The target is the phosphotransferase system mannitol/fructose-specific IIA domain (Ntr-type).

Target sequence: MKLASLLTVEQVMLDMKSEEHWPAIVELVEHLDKEGLLAPENKEDVLAALQVREDQISTGIGSGVAIPHAFSDKLEHVVAMFGRSKDGIDFEALDNAPVNFVLLFVVPKKDYHMHLQTLAAIAKMFNNCEVRQQLAEAETRRDILEILGSRPSRIHSER

Starting binder: SEEEKRKKRTEILVLLLMLVDLRDFLKEIISTIDKMSEEERKEKFKQYFMSAGEFLKFFEEVINQ

Co-folded model of the target and the binder:
């Protein structure tokens, strides 16, 4: 599954406010709720599942990236959210460095195998320092989506 | 190089996250196995081993760099 296919412009936050681990996750989930992308009756179960998962081991994987995720039997489709923090978040990351990019996923339990493939794709993408620099310098939410798709915009190309 | 070390560390940490997720997948299957039909058990273990296959594929990519 391609990362960019999980996101729309409504699922991108360019300027996260939170500076700490759990508040950052809450900020992204609250945004999904406000955008109608998360059924209100599922919000508390999603937050609880995310907390349980983060408590096992931080999903801050280094290179300024965290991938908080959880599984739910109440969702029919993956729900994703991207957030950027220019100032950095103390995410208790495993490399002890601040996090600037947060990719949050809530995955239906029926889709277990698809999830690990997504984690591998994220690692490969964020290991490219040029991608991280482009995401840091992006000015619009659409720019974020284009960078995550690993393609220049076709609208700007001449053929 | 320092950038190559950083990339490797991130890949190893992602492998660690995958292992935690695989453990949780298996624990959930085991905790509910008595309530499953034979067909449900086969499907759940198939999903688990497909996920383990994705882990092994990524592990091979990491060690072959």
């Amino acid at each position: 599954m391609k990362l960019a296919s999980l996101l729309t412009v409504e699922q991108v936050m360019l300027d996260m406010k939170s500076e700490e681990h759990w508040p950052a996750i809450v900020e992204l989930v609250e945004h999904l709720d406000k955008e109608g992308l998360l059924a209100p009756e599922n919000k508390e179960d999603v937050l609880a599942a995310l907390q349980v998962r983060e408590d096992q081991i931080s999903t801050g994987i280094g290179s300024g990236v965290a991938i908080p995720h959880a599984f739910s039997d109440k969702l029919e489709h993956v729900v994703a959210m991207f957030g950027r923090s220019k100032d950095g978040i103390d995410f208790e990351a495993l490399d002890n460095a601040p996090v600037n990019f947060v990719l949050l996923f809530v995955v239906p339990k029926k889709d277990y195998h698809m999830h690990l493939q997504t984690l591998a794709a994220i690692a490969k993408m964020f290991n490219n320092c040029e991608v991280r620099q482009q995401l840091a310098e992006a000015e619009t939410r659409r720019d974020i989506l284009e960078i995550l798709g690993s393609r220049p915009s076709r609208i700007h190309s001449e053929r | 190089s320092e950038e190559e070390k950083r990339k490797k560390r991130t890949e190893i940490l992602v492998l660690l996250l995958m292992l935690v997720d695989l453990r949780d997948f298996l624990k959930e299957i085991i905790s509910t196995i008595d309530k499953m039909s034979e067909e449900e058990r086969k499907e759940k273990f198939k999903q688990y081993f497909m996920s383990a296959g994705e882990f092994l594929k990524f592990f091979e990519e990491v060690i072959n760099q």

All structures here are computed, as is every verdict on whether a mutation strengthens, weakens or preserves binding; nothing was measured.

Step 1 makes L13→D, V20→Q and L22→V in the binder's first helix and S51→N in its second. L13 rests on target I61 and L94, V20 on R53 and Q56, and L22 on L116, while S51 grazes Y112, H113 and L116. With the starting design as the running best, does this variant clear the bar?

Prediction: No, it falls far short. Binder N51 gains a hydrogen bond to the target's Y112 backbone and V22 keeps L116, but Q20 makes little contact and R23 loses its bond to Q56. D13 puts a charge against two hydrophobic side chains, one plausible cost.

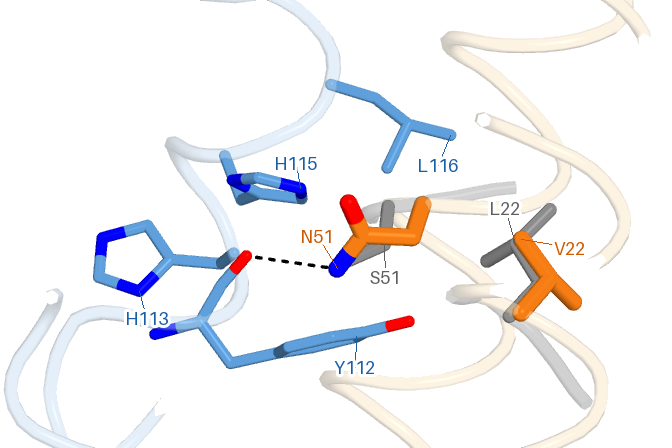
Binder S51→N and L22→V near target Y112, H113 and L116, with old side chains gray, new ones orange and target residues blue. Only one of the repeated predictions is pictured each time, with dashes for its possible hydrogen bonds; the discussion ignores those that don't recur across predictions.

Step 2 makes T10→Y, L22→I, F25→V and F58→I. Binder T10, in the first helix, hydrogen-bonds to target S63 and the I61 backbone. L22 touches L116, F25 touches Y112, and F58, in the second helix, lies on A120 and K124. Would the variant be expected to bind better or worse?

Prediction: Worse. Binder I22 and V25 keep their partners, but I58 only brushes the target. Y10 bonds to the target's A123 backbone instead, and binder E3 loses its salt bridge to R132. The bulky ring may unsettle this end of the helix.

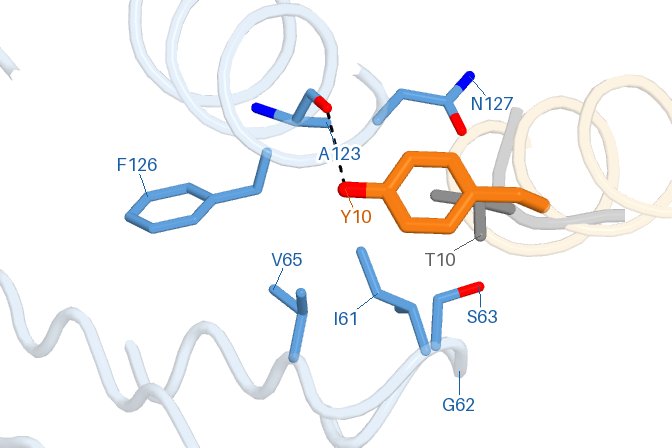
Binder T10→Y among target I61, S63, A123 and N127.

Step 3 makes V20→I and E54→S. Binder V20 sits against target R53 and Q56, and second-helix E54 against Q117. What happens to predicted affinity?

Prediction: It holds steady. Binder I20 touches target R53 and I57, while S54 hardly reaches the surface. Position 20 seems to tolerate an extra carbon, and the packing of E54 looks dispensable.

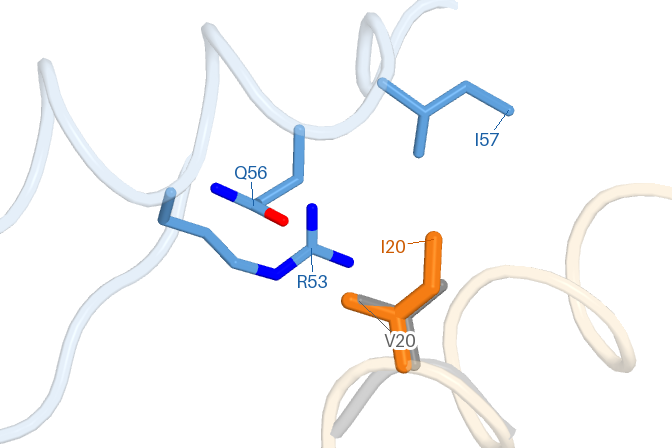
Binder V20→I beside target R53, Q56 and I57.

Step 4 makes D21→L, D24→N, M50→K and S51→N. On the binder's first helix, D21 forms a salt bridge with target R53 and hydrogen bonds with H69 and H115, and D24 bonds to Q56. On the second, M50 leans on H113 and S51 skims the same area. Can this variant out-bind the running best in the model?

Prediction: No, it falls far short. No reliable complex emerges, so contacts cannot identify a cause. S51→N has now appeared in two large losses, but never alone.

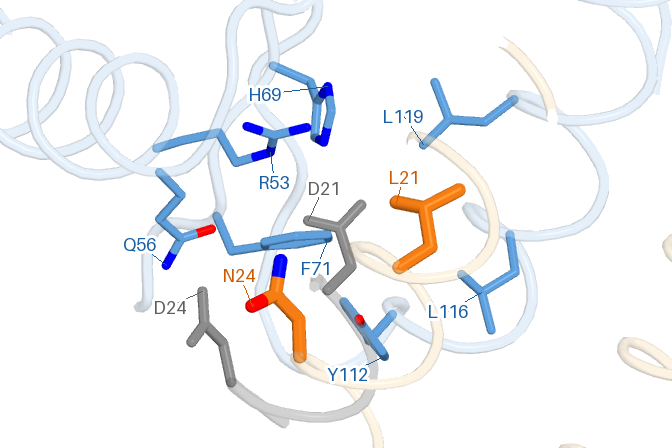
Binder D21→L and D24→N with target R53, Q56, H69 and F71.

Step 5 makes L17→K and D21→E. Binder L17, in the first helix, nestles against target T59, I61 and I67, a turn from D21 and its bonds to R53, H69 and H115. Is the variant at least as good as the running best?

Prediction: No, it is far worse, and its placement is uncertain. Lysine would bring a positive charge near hydrophobic residues and target R53, while glutamate may overreach the aspartate's partners. Either explanation is conjecture.

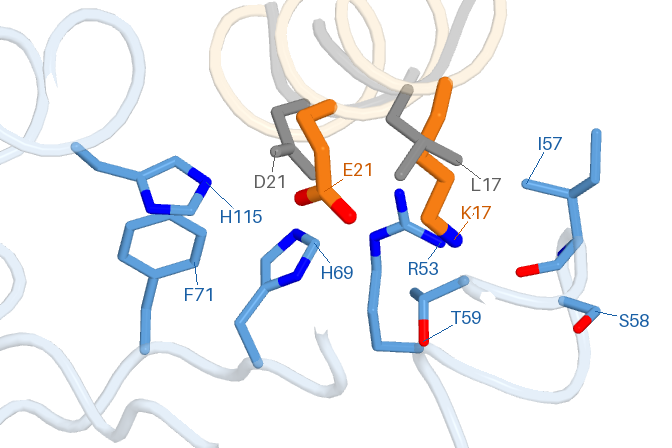
Binder L17→K and D21→E, laid onto the earlier design's pose, near target R53, T59, H69 and H115.

Step 6 makes Q47→R and M50→E in the binder's second helix. Q47 grazes target K110 and H113, and M50 rests on H113. Should predicted binding be better or worse?

Prediction: Neither; about the same. Binder R47 bonds to the target's K110 backbone, while E50 largely lets go of H113. These may be minor edge contacts, or the changes may cancel.

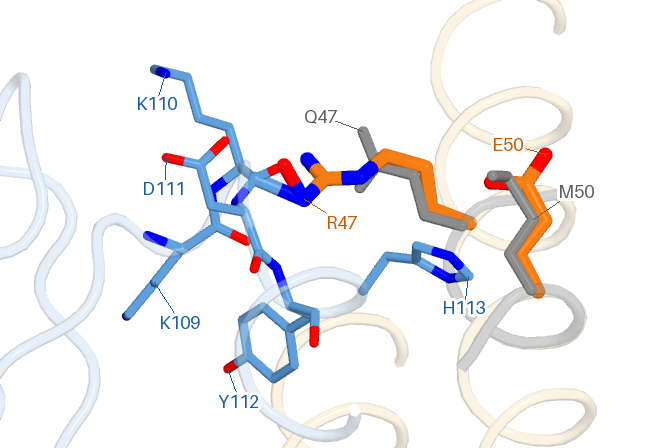
Binder Q47→R and M50→E near target K110 and H113.

Step 7 makes L17→N and E61→R. Binder L17 contacts target T59, I61 and I67, and E61, late in the second helix, pairs with K124. How does predicted affinity respond?

Prediction: It stays level. Binder N17 hydrogen-bonds to target R53, while R61 finds no lasting partner. A small neutral amide can apparently replace leucine here, though a gain could be masked by the lost salt bridge.

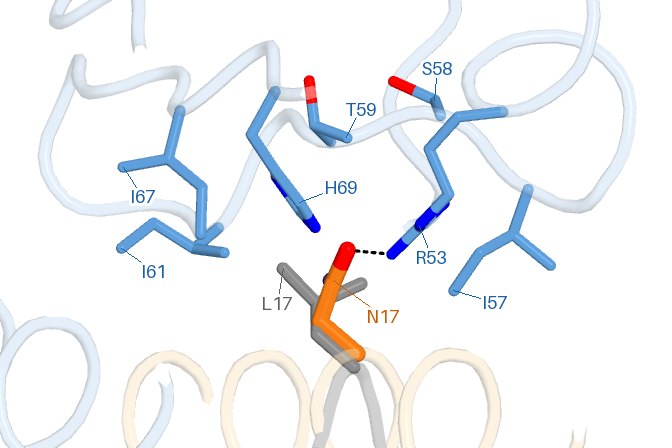
Binder L17→N near target R53, T59, I61 and I67.

Step 8 makes R6→Q and R23→T in the first helix. Binder R6 lies near the like charge of target R132, and R23 bonds to Q56. Can the variant beat the running best?

Prediction: No, it ties. Binder Q6 removes the charge pairing and bonds to target S63, but T23 loses touch with the target. A small gain may offset a small loss.

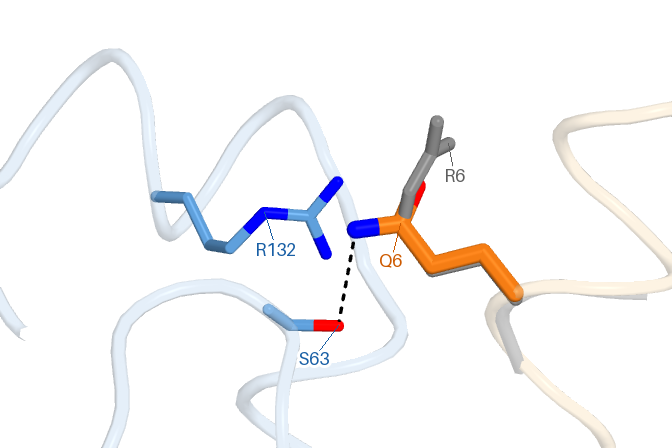
Binder R6→Q with target S63 and R132.

Step 9 makes T10→W and D21→S. Binder T10 bonds to target S63 and the I61 backbone, and D21 to R53, H69 and H115. Does this variant measure up to the running best?

Prediction: No, it falls far below, with no trustworthy binding arrangement. Tryptophan may be too large for the threonine's site, and serine offers neither a charge nor much packing surface. Their effects cannot be separated.

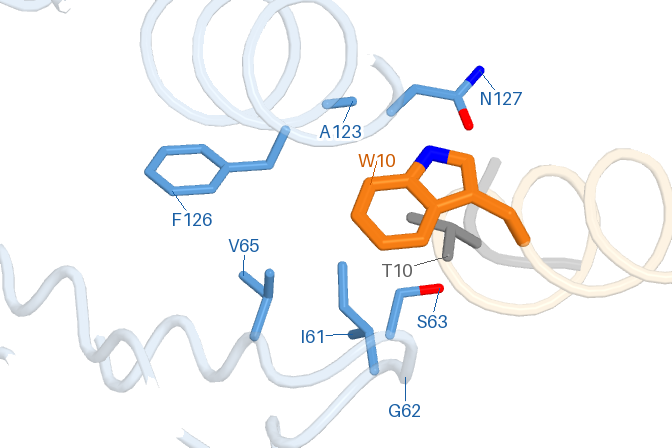
Binder T10→W among target I61, S63, A123 and N127.

Step 10 makes L13→Y and L17→N. Binder L13 lies on target I61 and L94, and L17 on T59, I61 and I67. Is modelled binding better or worse?

Prediction: Better, and both mutations carry forward into the new running best. Binder Y13 keeps the old contacts, adds target D95 and hydrogen-bonds to the L94 backbone. N17 bonds to R53 and the S58 backbone. Since L17→N only tied in step 7, tyrosine is a tempting explanation, but E61→R clouds that comparison.

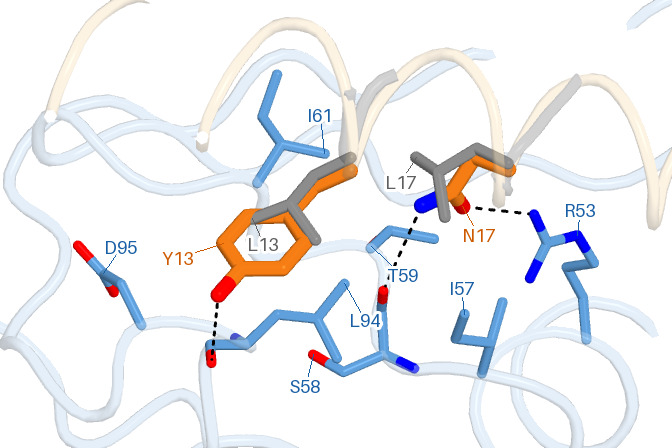
Binder L13→Y and L17→N with target R53, S58, I61, L94 and D95.

Step 11 makes E3→D, Y13→H, V14→W and D24→H along the first helix. Binder E3 pairs with target R132, Y13 covers I61, L94 and D95, V14 fits against I61, L119 and A123, and D24 bonds to Q56. What becomes of predicted affinity?

Prediction: It falls sharply. Binder D3 no longer reaches target R132, H13 trades I61 for backbone bonds, and H24 moves to F71 and Y112. W14 touches I61, I67 and A123, while T10 loses its bond to I61. Tryptophan may be wedging the helix out of position.

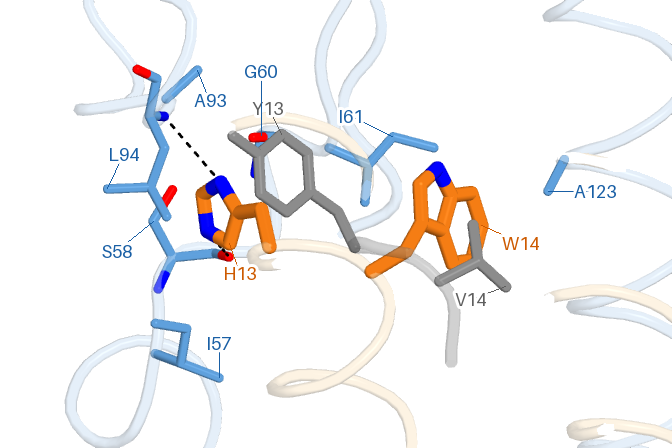
Binder Y13→H and V14→W near target S58, I61, L94 and A123.

Step 12 makes T10→Y, Y13→W, D21→L and E61→D. Binder T10 bonds to target I61 and S63, Y13 to the L94 backbone, D21 to R53, H69 and H115, and E61 to K124. Can this variant outdo the running best?

Prediction: No, it trails by far. Binder L21 finds packing around target F71 and Y112, but W13 lacks the backbone bond and D61 misses K124. Y10 again bonds to A123 in place of the threonine's partners, adding to the suspicion that this site dislikes bulk.

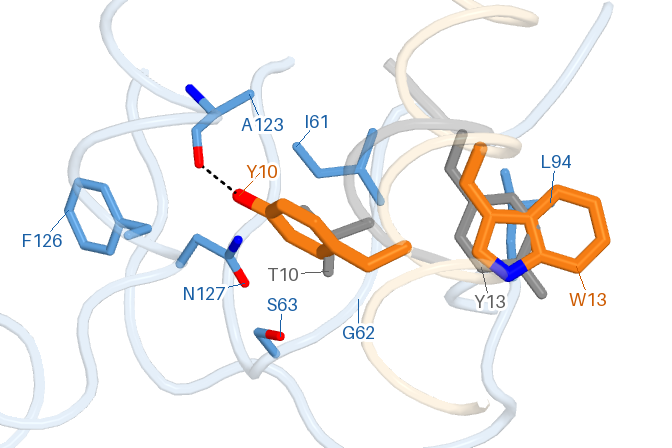
Binder T10→Y and Y13→W near target I61, S63, L94 and A123.

Step 13 makes T10→I, D21→H, M50→S and S51→H. Binder T10 and D21 hold those same bonds, M50 touches target H113, and S51 now bonds to the H113 backbone. Does the variant reach the bar?

Prediction: No, it misses widely, and the model cannot place it with confidence. Isoleucine lacks the threonine's hydroxyl and histidine is much larger than serine, but no contacts are available to test either explanation.

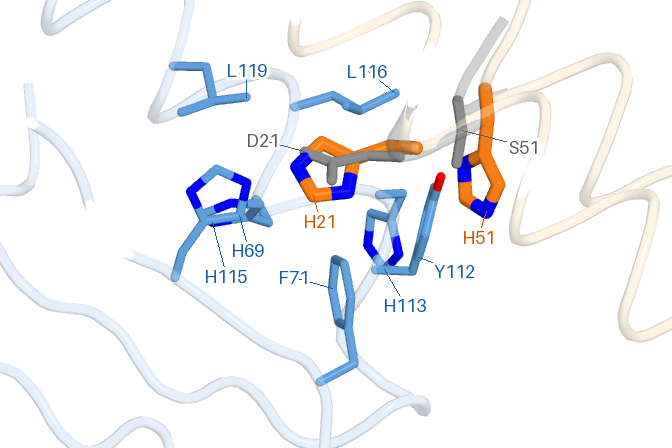
Binder D21→H and S51→H near target H69, Y112, H113 and H115.

Step 14 makes D21→L, D24→N, F25→Q and E28→D in the first helix. Binder D21 bonds to target R53, H69 and H115, D24 bonds to Q56, F25 rests on Y112, and E28 pairs with K109. Is binding expected to be better or worse?

Prediction: Better, and all four mutations join the running best. Binder L21 lies against target H69, F71 and Y112, N24 keeps Q56, and Q25 keeps Y112. D28 retains the salt bridge and adds a hydrogen bond to Y112. Leucine against aromatic rings plausibly compensates for the lost polar bonds. D21→L also appeared in the large losses of steps 4 and 12, so its value may depend on its companions; those variants changed S51 or T10, both kept here.

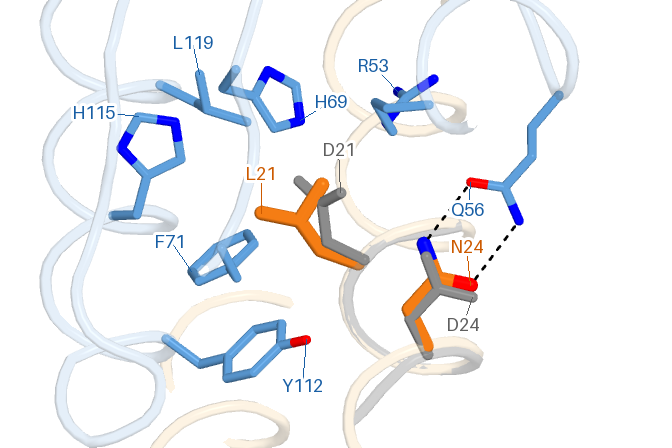
Binder D21→L and D24→N with target Q56, H69, F71 and Y112.

Step 15 makes Q47→E and M50→L in the second helix. Binder Q47 brushes target K110, and M50 contacts H113. Which way does predicted affinity move?

Prediction: It is essentially unchanged. Binder L50 takes over the contact with target H113, and E47 forms no stable pair despite the nearby lysine. As in step 6, these positions look permissive.

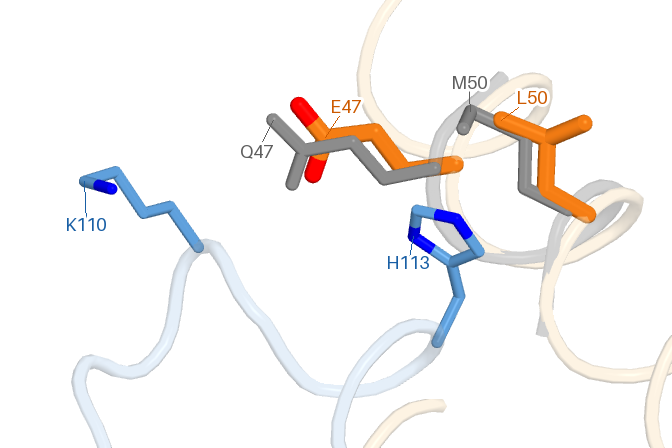
Binder Q47→E and M50→L beside target K110 and H113.

Step 16 makes Q25→L and S51→H. Binder Q25 lies on target Y112, and S51 sits against H113, bonded to its backbone. Can the variant surpass the running best?

Prediction: No, it falls far short. Binder L25 still touches target Y112. H51 presses on Y112, H113 and L116 without the serine's bond, while D28 loses its bond to Y112 and M50 leaves H113. Crowding is a likely cause, since every variant that enlarges position 51 fares far worse, though none does so alone.

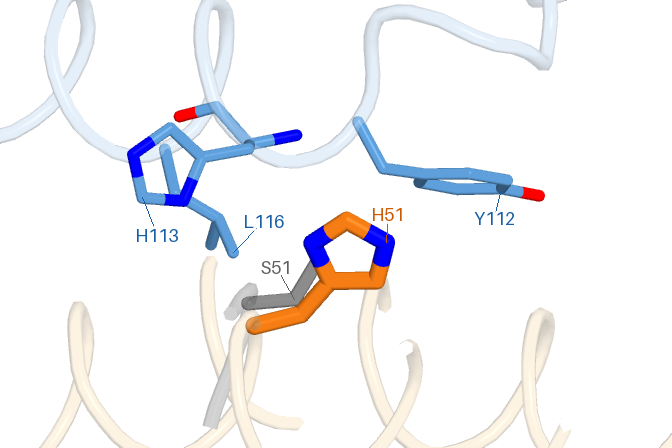
Binder S51→H against target Y112, H113 and L116.

The best design overall comes from step 14 and carries L13→Y, L17→N, D21→L, D24→N, F25→Q and E28→D. It is predicted to be far better than the start, with a confidently modelled interface.

Final binder: SEEEKRKKRTEIYVLLNMLVLLRNQLKDIISTIDKMSEEERKEKFKQYFMSAGEFLKFFEEVINQ

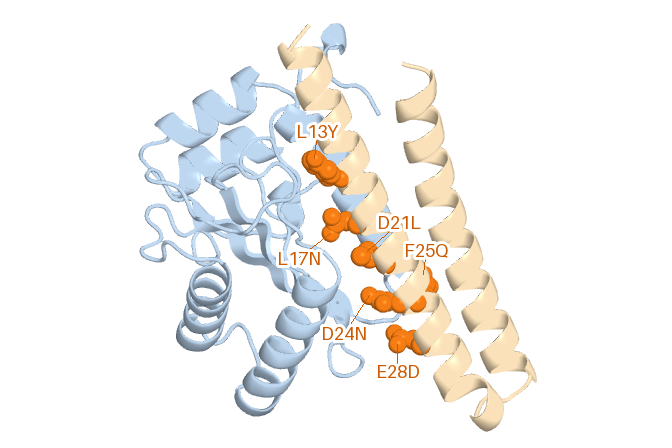
The final complex, with the target pale blue, the binder pale orange and side chains that differ from the start as orange spheres.

The predictions favor a first helix that combines hydrophobic packing with well-placed hydrogen bonds. Binder position 10 suits a small hydroxyl side chain for target S63 and the I61 backbone, and position 13 a tyrosine that covers I61 and L94 while bonding to the backbone. V14 and M18 supply nonpolar contacts around target L119, and a neutral amide at 17 meets R53. Binder L21, N24, Q25 and D28 are favored as a group, engaging target H69, F71, Q56, Y112 and K109.

On the binder's second helix, the predictions favor a small serine at 51 against target H113, and the best design retains F58 against A120 and K124. Binder positions 6, 23, 47, 50 and 54 appear more forgiving. The changes to avoid are replacing T10, enlarging V14 or S51, and placing a charge at 13 or 17, with the caution that each was seen only alongside other mutations.